The target is a Nudix hydrolase domain-containing protein.

Target sequence: MAQASMTSYQPSSSTHNRSMEARVGRTKQRYGPDGSRLVAGIVPLNSDKTKVLIIESTRKPNCWVLPKGGWETDEENAETAAQREAWEEAGITGKVTKALGQIRDNRTTAKAIYLFFEMKVEEELTEWPEMKKRKRKWVAYKEAAEKFGSRSEMLDALERSSIKR

Starting binder: QLTYDEMMYLKYVSNIKKAFYEKAKKLGITEDQAKKILKVAMSGKKPDWEELQAAVKSVGVNLTEEQMDELFEDFDDDESFEGVDQ

Structure prediction before any mutation:
């Protein structure tokens, strides 16, 4: 019997299971009915939910974000895409425990809808696809909120999660 | 025949280019300079901030950090472009 994946999905079900090469290209991305790009992301929590794992943005120094990236057309659901991004950007795997709903990104003229999922982190690998571009660290709620700064969509996702404050 | 998502991608790319040229013009960047910067910014790989800064510097333009943020406001760190540079 195939593994039941009601609440979690392995990163990438294609020929590149846990690939060390990050996927690129937006021609394989999904868009919502209003043309907004669909972005899948993870709020990765430790087992007692006292800390969240955050990563450096590659766009701007000293900017910290949640793992996220485009939901690609070969991915059956956004949860799969979110788990792939968690692996590629943060080097983590785990069990998706909760869908956190949609959050619109209104920082840019290019529209996006974020689909965040809470993950109970089970493994942190020491080598991962984007390790040279992104540091990662575990922080409590207060520090995460401070580090997100003006990224209100990241704070919104964190506040929807089960993180202890 | 293009799918819905392929059509939306092409529109997205066009809008990003248009917005970039408008922002570049406001910052005193010439069209030729902007075109060279954009070629790096929309390459097939996710350029990081250092690569974007280098691209701006390579055309003889000096921007403050705030101006850099304004110029690249429409570029997210989870974006890469495929097929645009081909």
């Amino acid at each position: 019997m195939a593994q039941a994946s009601m609440t979690s999905y392995q990163p990438s079900s294609s020929t590149h299971n846990r690939s060390m090469e990050a996927r690129v290209g937006r021609t394989k991305q999904r868009y919502g009915p209003d043309g907004s790009r669909l972005v899948a992301g993870i709020v990765p929590l430790n087992s007692d939910k006292t800390k969240v794992l955050i990563i450096e943005s590659t766009r701007k120094p000293n900017c910290w974000v949640l793992p996220k990236g485009g939901w690609e057309t070969d991915e059956e659901n956004a949860e799969t895409a979110a788990q792939r991004e968690a692996w590629e950007e943060a080097g983590i795997t785990g069990k998706v425990t909760k869908a956190l709903g949609q959050i619109r990104d209104n920082r840019t003229t290019a529209k996006a809808i974020y689909l965040f999922f809470e993950m109970k982190v089970e493994e942190e690998l020491t080598e991962w696809p984007e390790m040279k571009k992104r540091k990662r660290k575990w922080v409590a709620y207060k520090e995460a909120a401070e580090k997100f700064g003006s990224r209100s969509e990241m704070l919104d996702a964190l506040e929807r999660s089960s993180i202890k404050r | 025949q293009l799918t819905y998502d392929e059509m939306m991608y092409l529109k997205y790319v066009s809008n990003i280019k248009k917005a970039f040229y408008e922002k570049a013009k406001k910052l005193g960047i010439t069209e030729d300079q902007a075109k060279k910067i954009l070629k790096v910014a929309m390459s097939g790989k996710k350029p990081d901030w250092e690569e974007l800064q280098a691209a701006v510097k390579s055309v003889g333009v000096n921007l403050t950090e705030e101006q850099m943020d304004e110029l690249f406001e429409d570029f997210d760190d989870d974006e890469s472009f495929e097929g645009v540079d081909q």

All structures and binding outcomes here are computed predictions, not measurements.

## Trial 1

Problem: By your best estimate, does D5->N + K17->R + S80->N in the binder strengthen, weaken or preserve binding?

Solution: It preserves predicted binding, so the starting design stays. In the binder's first helix, position 5 moves its hydrogen bond from the backbone of target Y31 to that of Q29. Position 17 makes no lasting contact either way, and loop position 80 still only grazes the target.

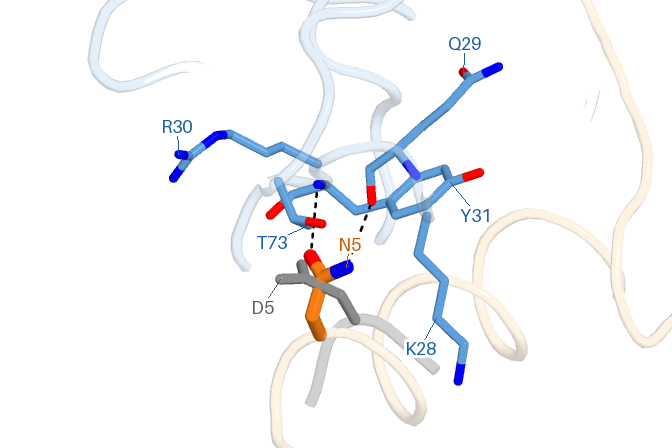
D5->N near target Q29 and Y31, with the old side chain gray, the new one orange and target residues blue. Each close-up shows one of several predicted models, with close polar atoms joined by dashes; only those that persist from model to model count as bonds in the text.

## Trial 2

Problem: Is binding worse or better with D5->N alone?

Solution: Neither; it is predicted to be about the same, and the change is dropped. The hydrogen bond again moves to target Q29, and binder Y4 loses its contacts with target Y31 and G32. A new hydrogen bond from binder E82 to the backbone of target R26 may compensate.

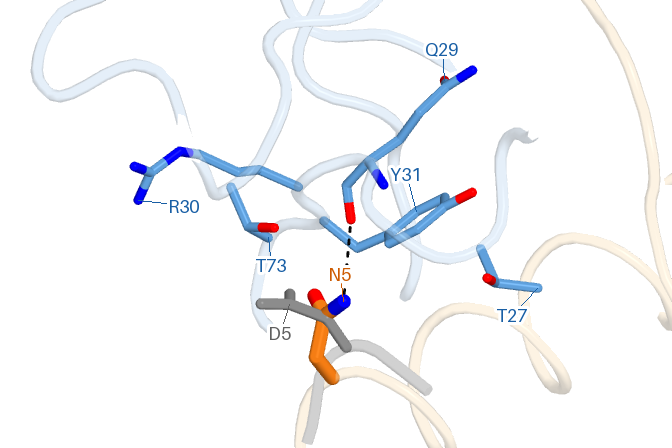
D5->N beside target Q29, R30 and Y31.

## Trial 3

Problem: Is binding enhanced by the D48->E variant?

Solution: No, modelled binding is essentially unaltered, and D48 stays. This binder loop residue only brushes target T58, and the longer glutamate finds no stable partner, so little seems to depend on it.

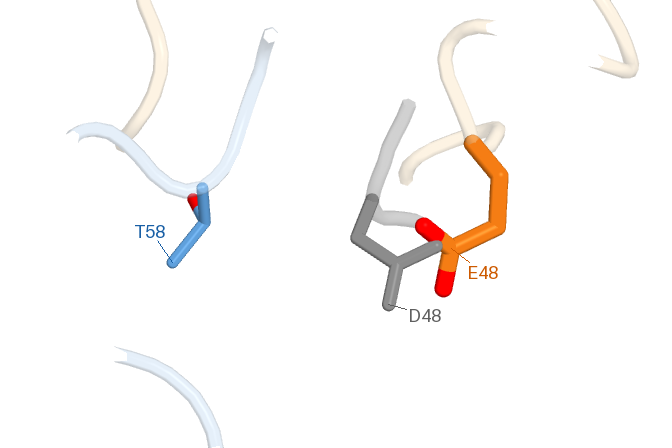
D48->E beside target T58.

## Trial 4

Problem: Is Y12->M something I'd regret ordering, binding-wise?

Solution: No, it improves predicted binding and becomes the best design so far. In the binder's first helix, Y12 rests against target R26 and A110, whereas M12 lies against target Y31. Binder Y4 also gains packing with target G32 and a hydrogen bond to the backbone of G35. The flexible methionine may let the helix settle better against these strand residues.

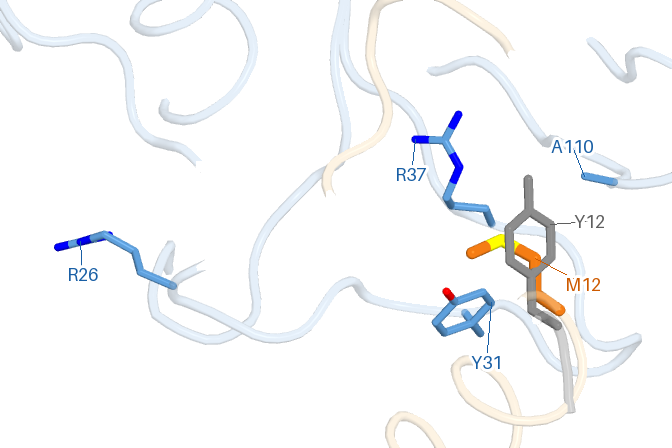
Y12->M among target R26, Y31, R37 and A110.

## Trial 5

Problem: Would you estimate that W49->T + D78->Y strengthens, weakens or preserves binding?

Solution: It weakens binding greatly, by this prediction, and is discarded. Binder loop residue D78 forms salt bridges with target R37 and K68; neutral tyrosine instead lies against target R26, R37 and A110. In the binder's third helix, the smaller T49 still reaches target T58 and P61 but loses tryptophan's packing against R59. Either loss could explain the decline.

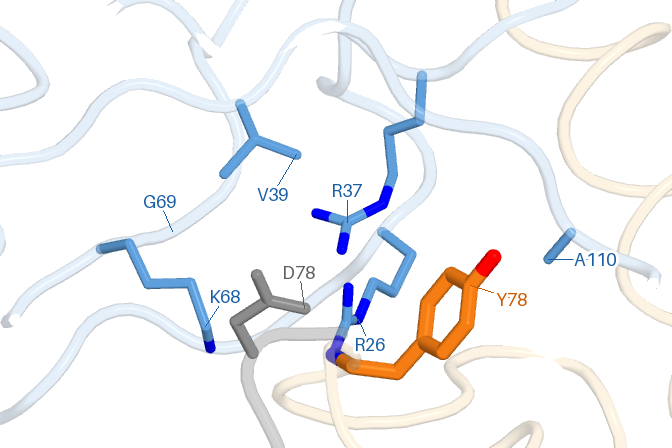
D78->Y among target R26, R37, K68 and A110.

## Trial 6

Problem: Is binding worse or better with E65->Q + E79->R?

Solution: Neither; computed binding holds steady, and the pair is not kept. Binder Q65, in the fourth helix, makes closer contact with target P61. Loop position 79 still leans on target R37, but its salt bridge gives way to neighbouring positive charges. Tolerating this reversal suggests that the bridge contributes little.

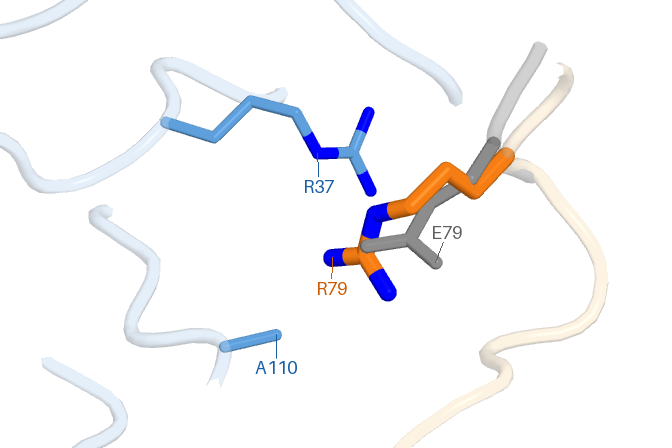
E79->R near target R37 and A110.

## Trial 7

Problem: Is binding enhanced by Y4->F + E6->K + I16->V?

Solution: No, predicted binding is diminished, and these first-helix changes are dropped. Binder F4 keeps the ring against target Y31 and G32 but lacks the hydroxyl that bonds to the backbone of G32, P33 and G35. Position 6 has no steady partner and position 16 remains marginal, making the hydroxyl a plausible, though unisolated, cause.

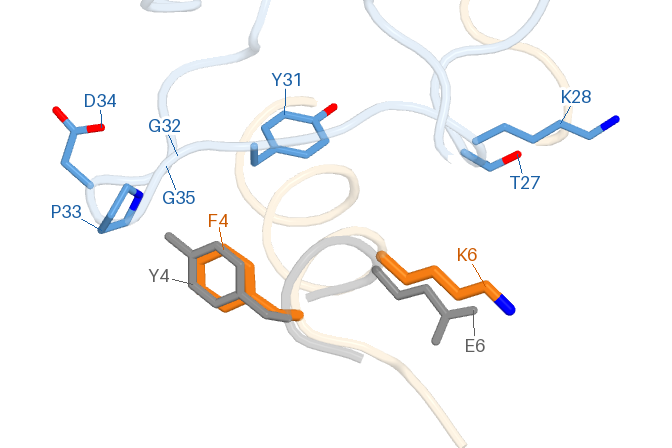
Y4->F + E6->K with target Y31, G32, P33 and G35.

## Trial 8

Problem: Would I regret ordering F72->Y + D78->S?

Solution: Probably; predicted binding gets far worse, so neither change stays. The variant cannot be placed reliably, leaving its contacts unknown. In the best design so far, binder F72, in the fourth helix, contacts target R59, while binder D78 pairs with target R37 and K68. Losing that negative charge, as in trial 5, may be responsible.

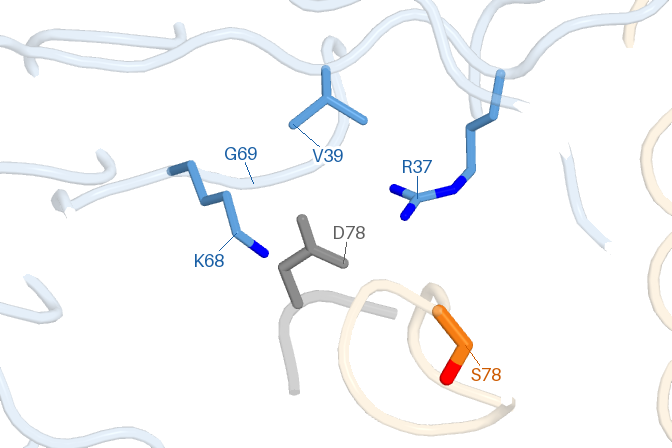
D78->S, overlaid on the earlier design's pose, near target R37, V39, K68 and G69.

## Trial 9

Problem: What is your best estimate: does N15->A + S80->N strengthen, weaken or preserve binding?

Solution: It strengthens modelled binding, and both changes join M12 in the best design so far. Binder position 15 skims target T109 before and after, while N80 extends its light contact from target V24 and G25 to R23, Q29 and E72. These contacts do not clearly explain the gain. Alanine may stabilize the first helix, but neither change is tested alone.

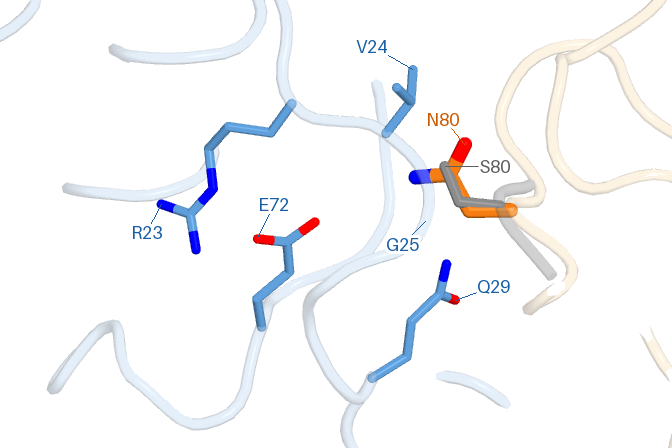
S80->N near target R23, V24, G25, Q29 and E72.

## Trial 10

Problem: Is binding worse or better with W49->I + F72->E + E82->L?

Solution: Far worse, as predicted, and the variant is discarded. No trustworthy bound arrangement emerges. Beforehand, binder W49 spreads across target R59, K60 and P61, binder F72 grazes target R59, and binder E82 bonds to the backbone of target R26. Removing the broad tryptophan ring is a reasonable suspect, though the other changes may contribute.

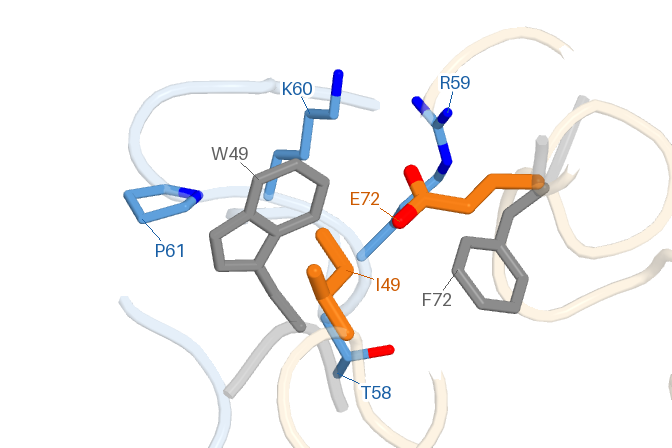
W49->I + F72->E with target T58, R59, K60 and P61.

## Trial 11

Problem: Does the F72->W variant enhance binding?

Solution: No, computed binding is diminished, and F72 stays. The larger ring makes fuller contact with target R59, but binder D48, W49 and L52 lose their packing against target T58, P61 and R59, respectively. Extra bulk may unsettle the neighbours holding this target loop.

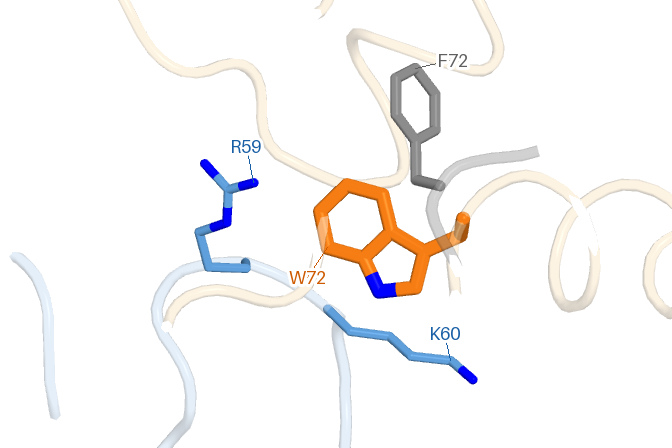
F72->W beside target R59 and K60.

## Trial 12

Problem: Binding-wise, is D69->L an order I'd regret?

Solution: Not really; expected binding is about unchanged, and D69 stays. On the binder's fourth helix, leucine maintains packing against target K60 but cannot form aspartate's salt bridge with it. That charge pair appears dispensable.

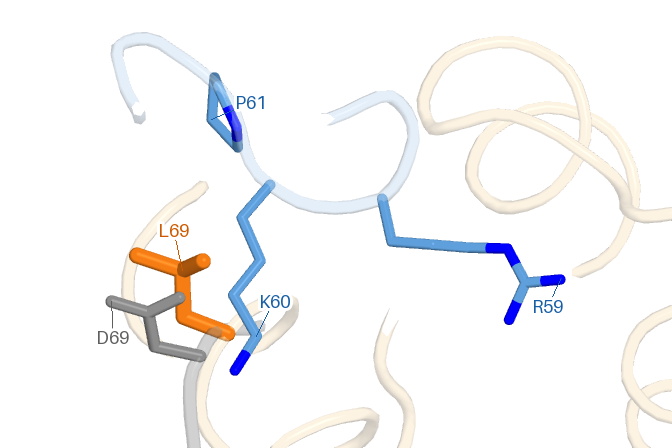
D69->L beside target R59, K60 and P61.

## Trial 13

Problem: Do you expect E82->A to strengthen, weaken or preserve binding?

Solution: It preserves binding, by this prediction, leaving the best design so far as it is. In the binder's tail, E82 rests on target G25 and bonds to the backbone of R26. Alanine only brushes that loop, suggesting that these contacts add little.

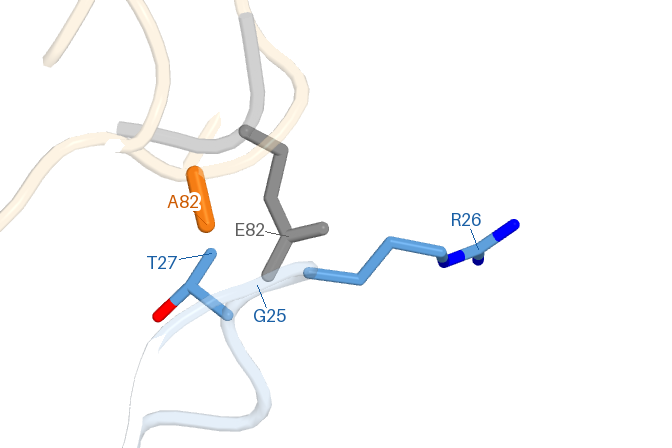
E82->A beside target G25, R26 and T27.

## Trial 14

Problem: Is binding worse or better with I16->V + E73->K + E82->L?

Solution: Worse in the model, so none is kept. The shorter V16 loosens the binder's packing against target A110, binder K73 gains contact with target T108, and binder L82 lets go of target G25 and R26. Position 82 tolerates alanine, and V16 also appears in the weaker prediction of trial 7, so valine may contribute, though it is never isolated.

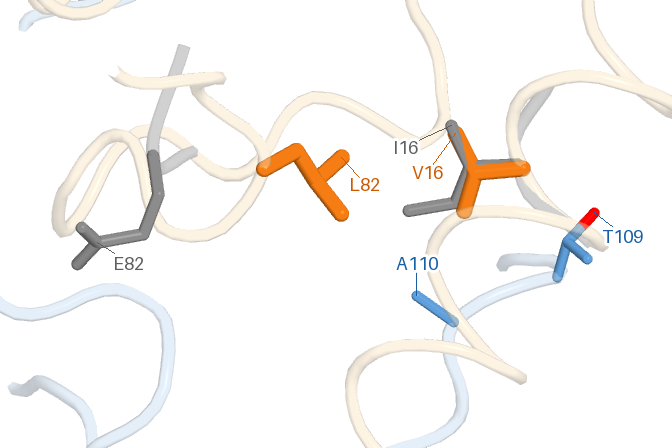
E82->L + I16->V, with the old binder overlaid on the new pose and target T109 and A110 shown.

## Trial 15

Problem: Is binding enhanced by Y9->K + E79->V + E82->A?

Solution: Yes, predicted binding is enhanced, making this the best design so far. Binder K9 retains tyrosine's packing against target Y31, binder V79 replaces a salt bridge to target R37 with packing, and binder A82 rests on target G25 and T27 without the bond to R26. Binder M12 also gains contact with target R37, and binder I16 with target T109. Since E82->A alone is neutral, the benefit probably involves position 9 or 79, perhaps through nonpolar contact along the target arginine.

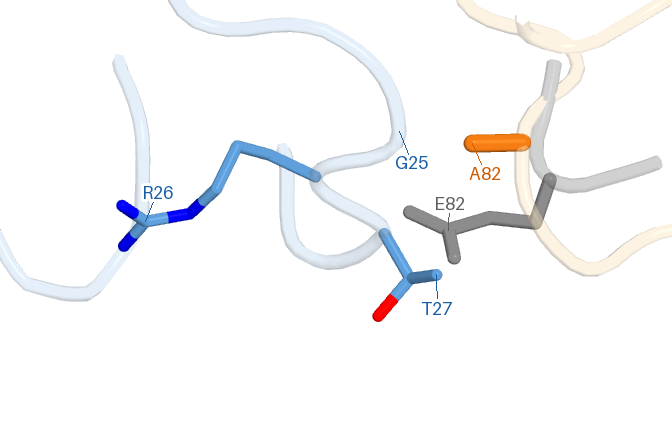
E82->A near target G25, R26 and T27.

## Trial 16

Problem: Is K45->W + D77->N + V79->D something I'd regret ordering?

Solution: Probably; modelled binding gets far worse, and the variant is dropped. Binder loop residue D77 forms salt bridges with target K68 and R134 and hydrogen bonds with S57 and T58. Neutral N77 loses these, and the binder shifts. Binder W45 gains packing against target V24 and binder D79 pairs with target R37, but the lost charge at 77 probably outweighs both.

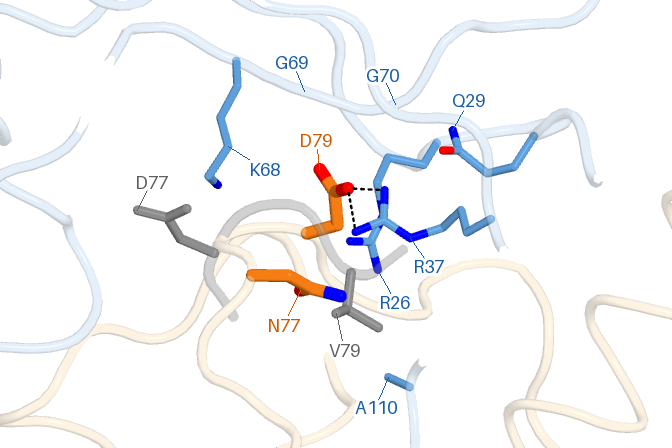
D77->N + V79->D among target R37, K68 and A110.

## Trial 17

Problem: In your estimation, does E73->A strengthen, weaken or preserve binding?

Solution: It preserves predicted binding, and E73 stays. Shortening this binder loop residue removes most of its contact with target T108, while neighbouring binder D74 gains a hydrogen bond to that threonine, possibly compensating.

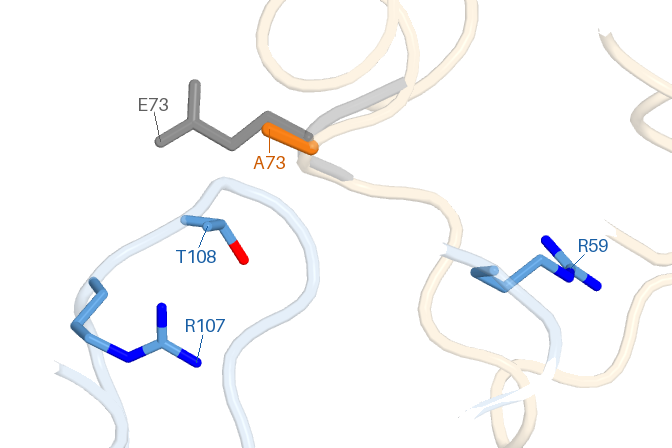
E73->A near target R59, R107 and T108.

## What the target wants

The overall best design comes from trial 15 and carries Y9->K + Y12->M + N15->A + E79->V + S80->N + E82->A. It is predicted to bind far better than the start, with a confidently modelled interface.

Final binder: QLTYDEMMKLKMVSAIKKAFYEKAKKLGITEDQAKKILKVAMSGKKPDWEELQAAVKSVGVNLTEEQMDELFEDFDDDVNFAGVDQ

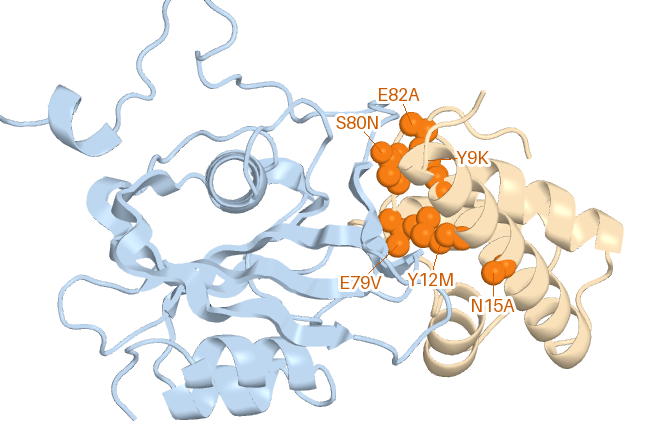
The whole final complex, with the target pale blue, the binder pale orange and side chains that differ from the start as orange spheres.

The predictions favor an acidic binder loop, with D76, D77 and D78 meeting the positive cluster of target R37, K68, R134 and R151. They also favor a broad aromatic side chain at binder 49, lying across target R59, K60 and P61. Along the binder's first helix, Y4 offers a ring and a hydroxyl to the target around Y31 and G32, supported by binder D5, M8 and K9. Flexible, nonpolar M12 is the only improvement isolated by a single change.

Salt bridges from binder positions 69 and 79 appear optional, and small nonpolar residues fit at 79 and 82. The predictions argue against enlarging binder F72 to tryptophan. On the evidence of combined changes, they also discourage neutralizing binder D77 or D78, shrinking W49 or I16, and removing the hydroxyl of Y4.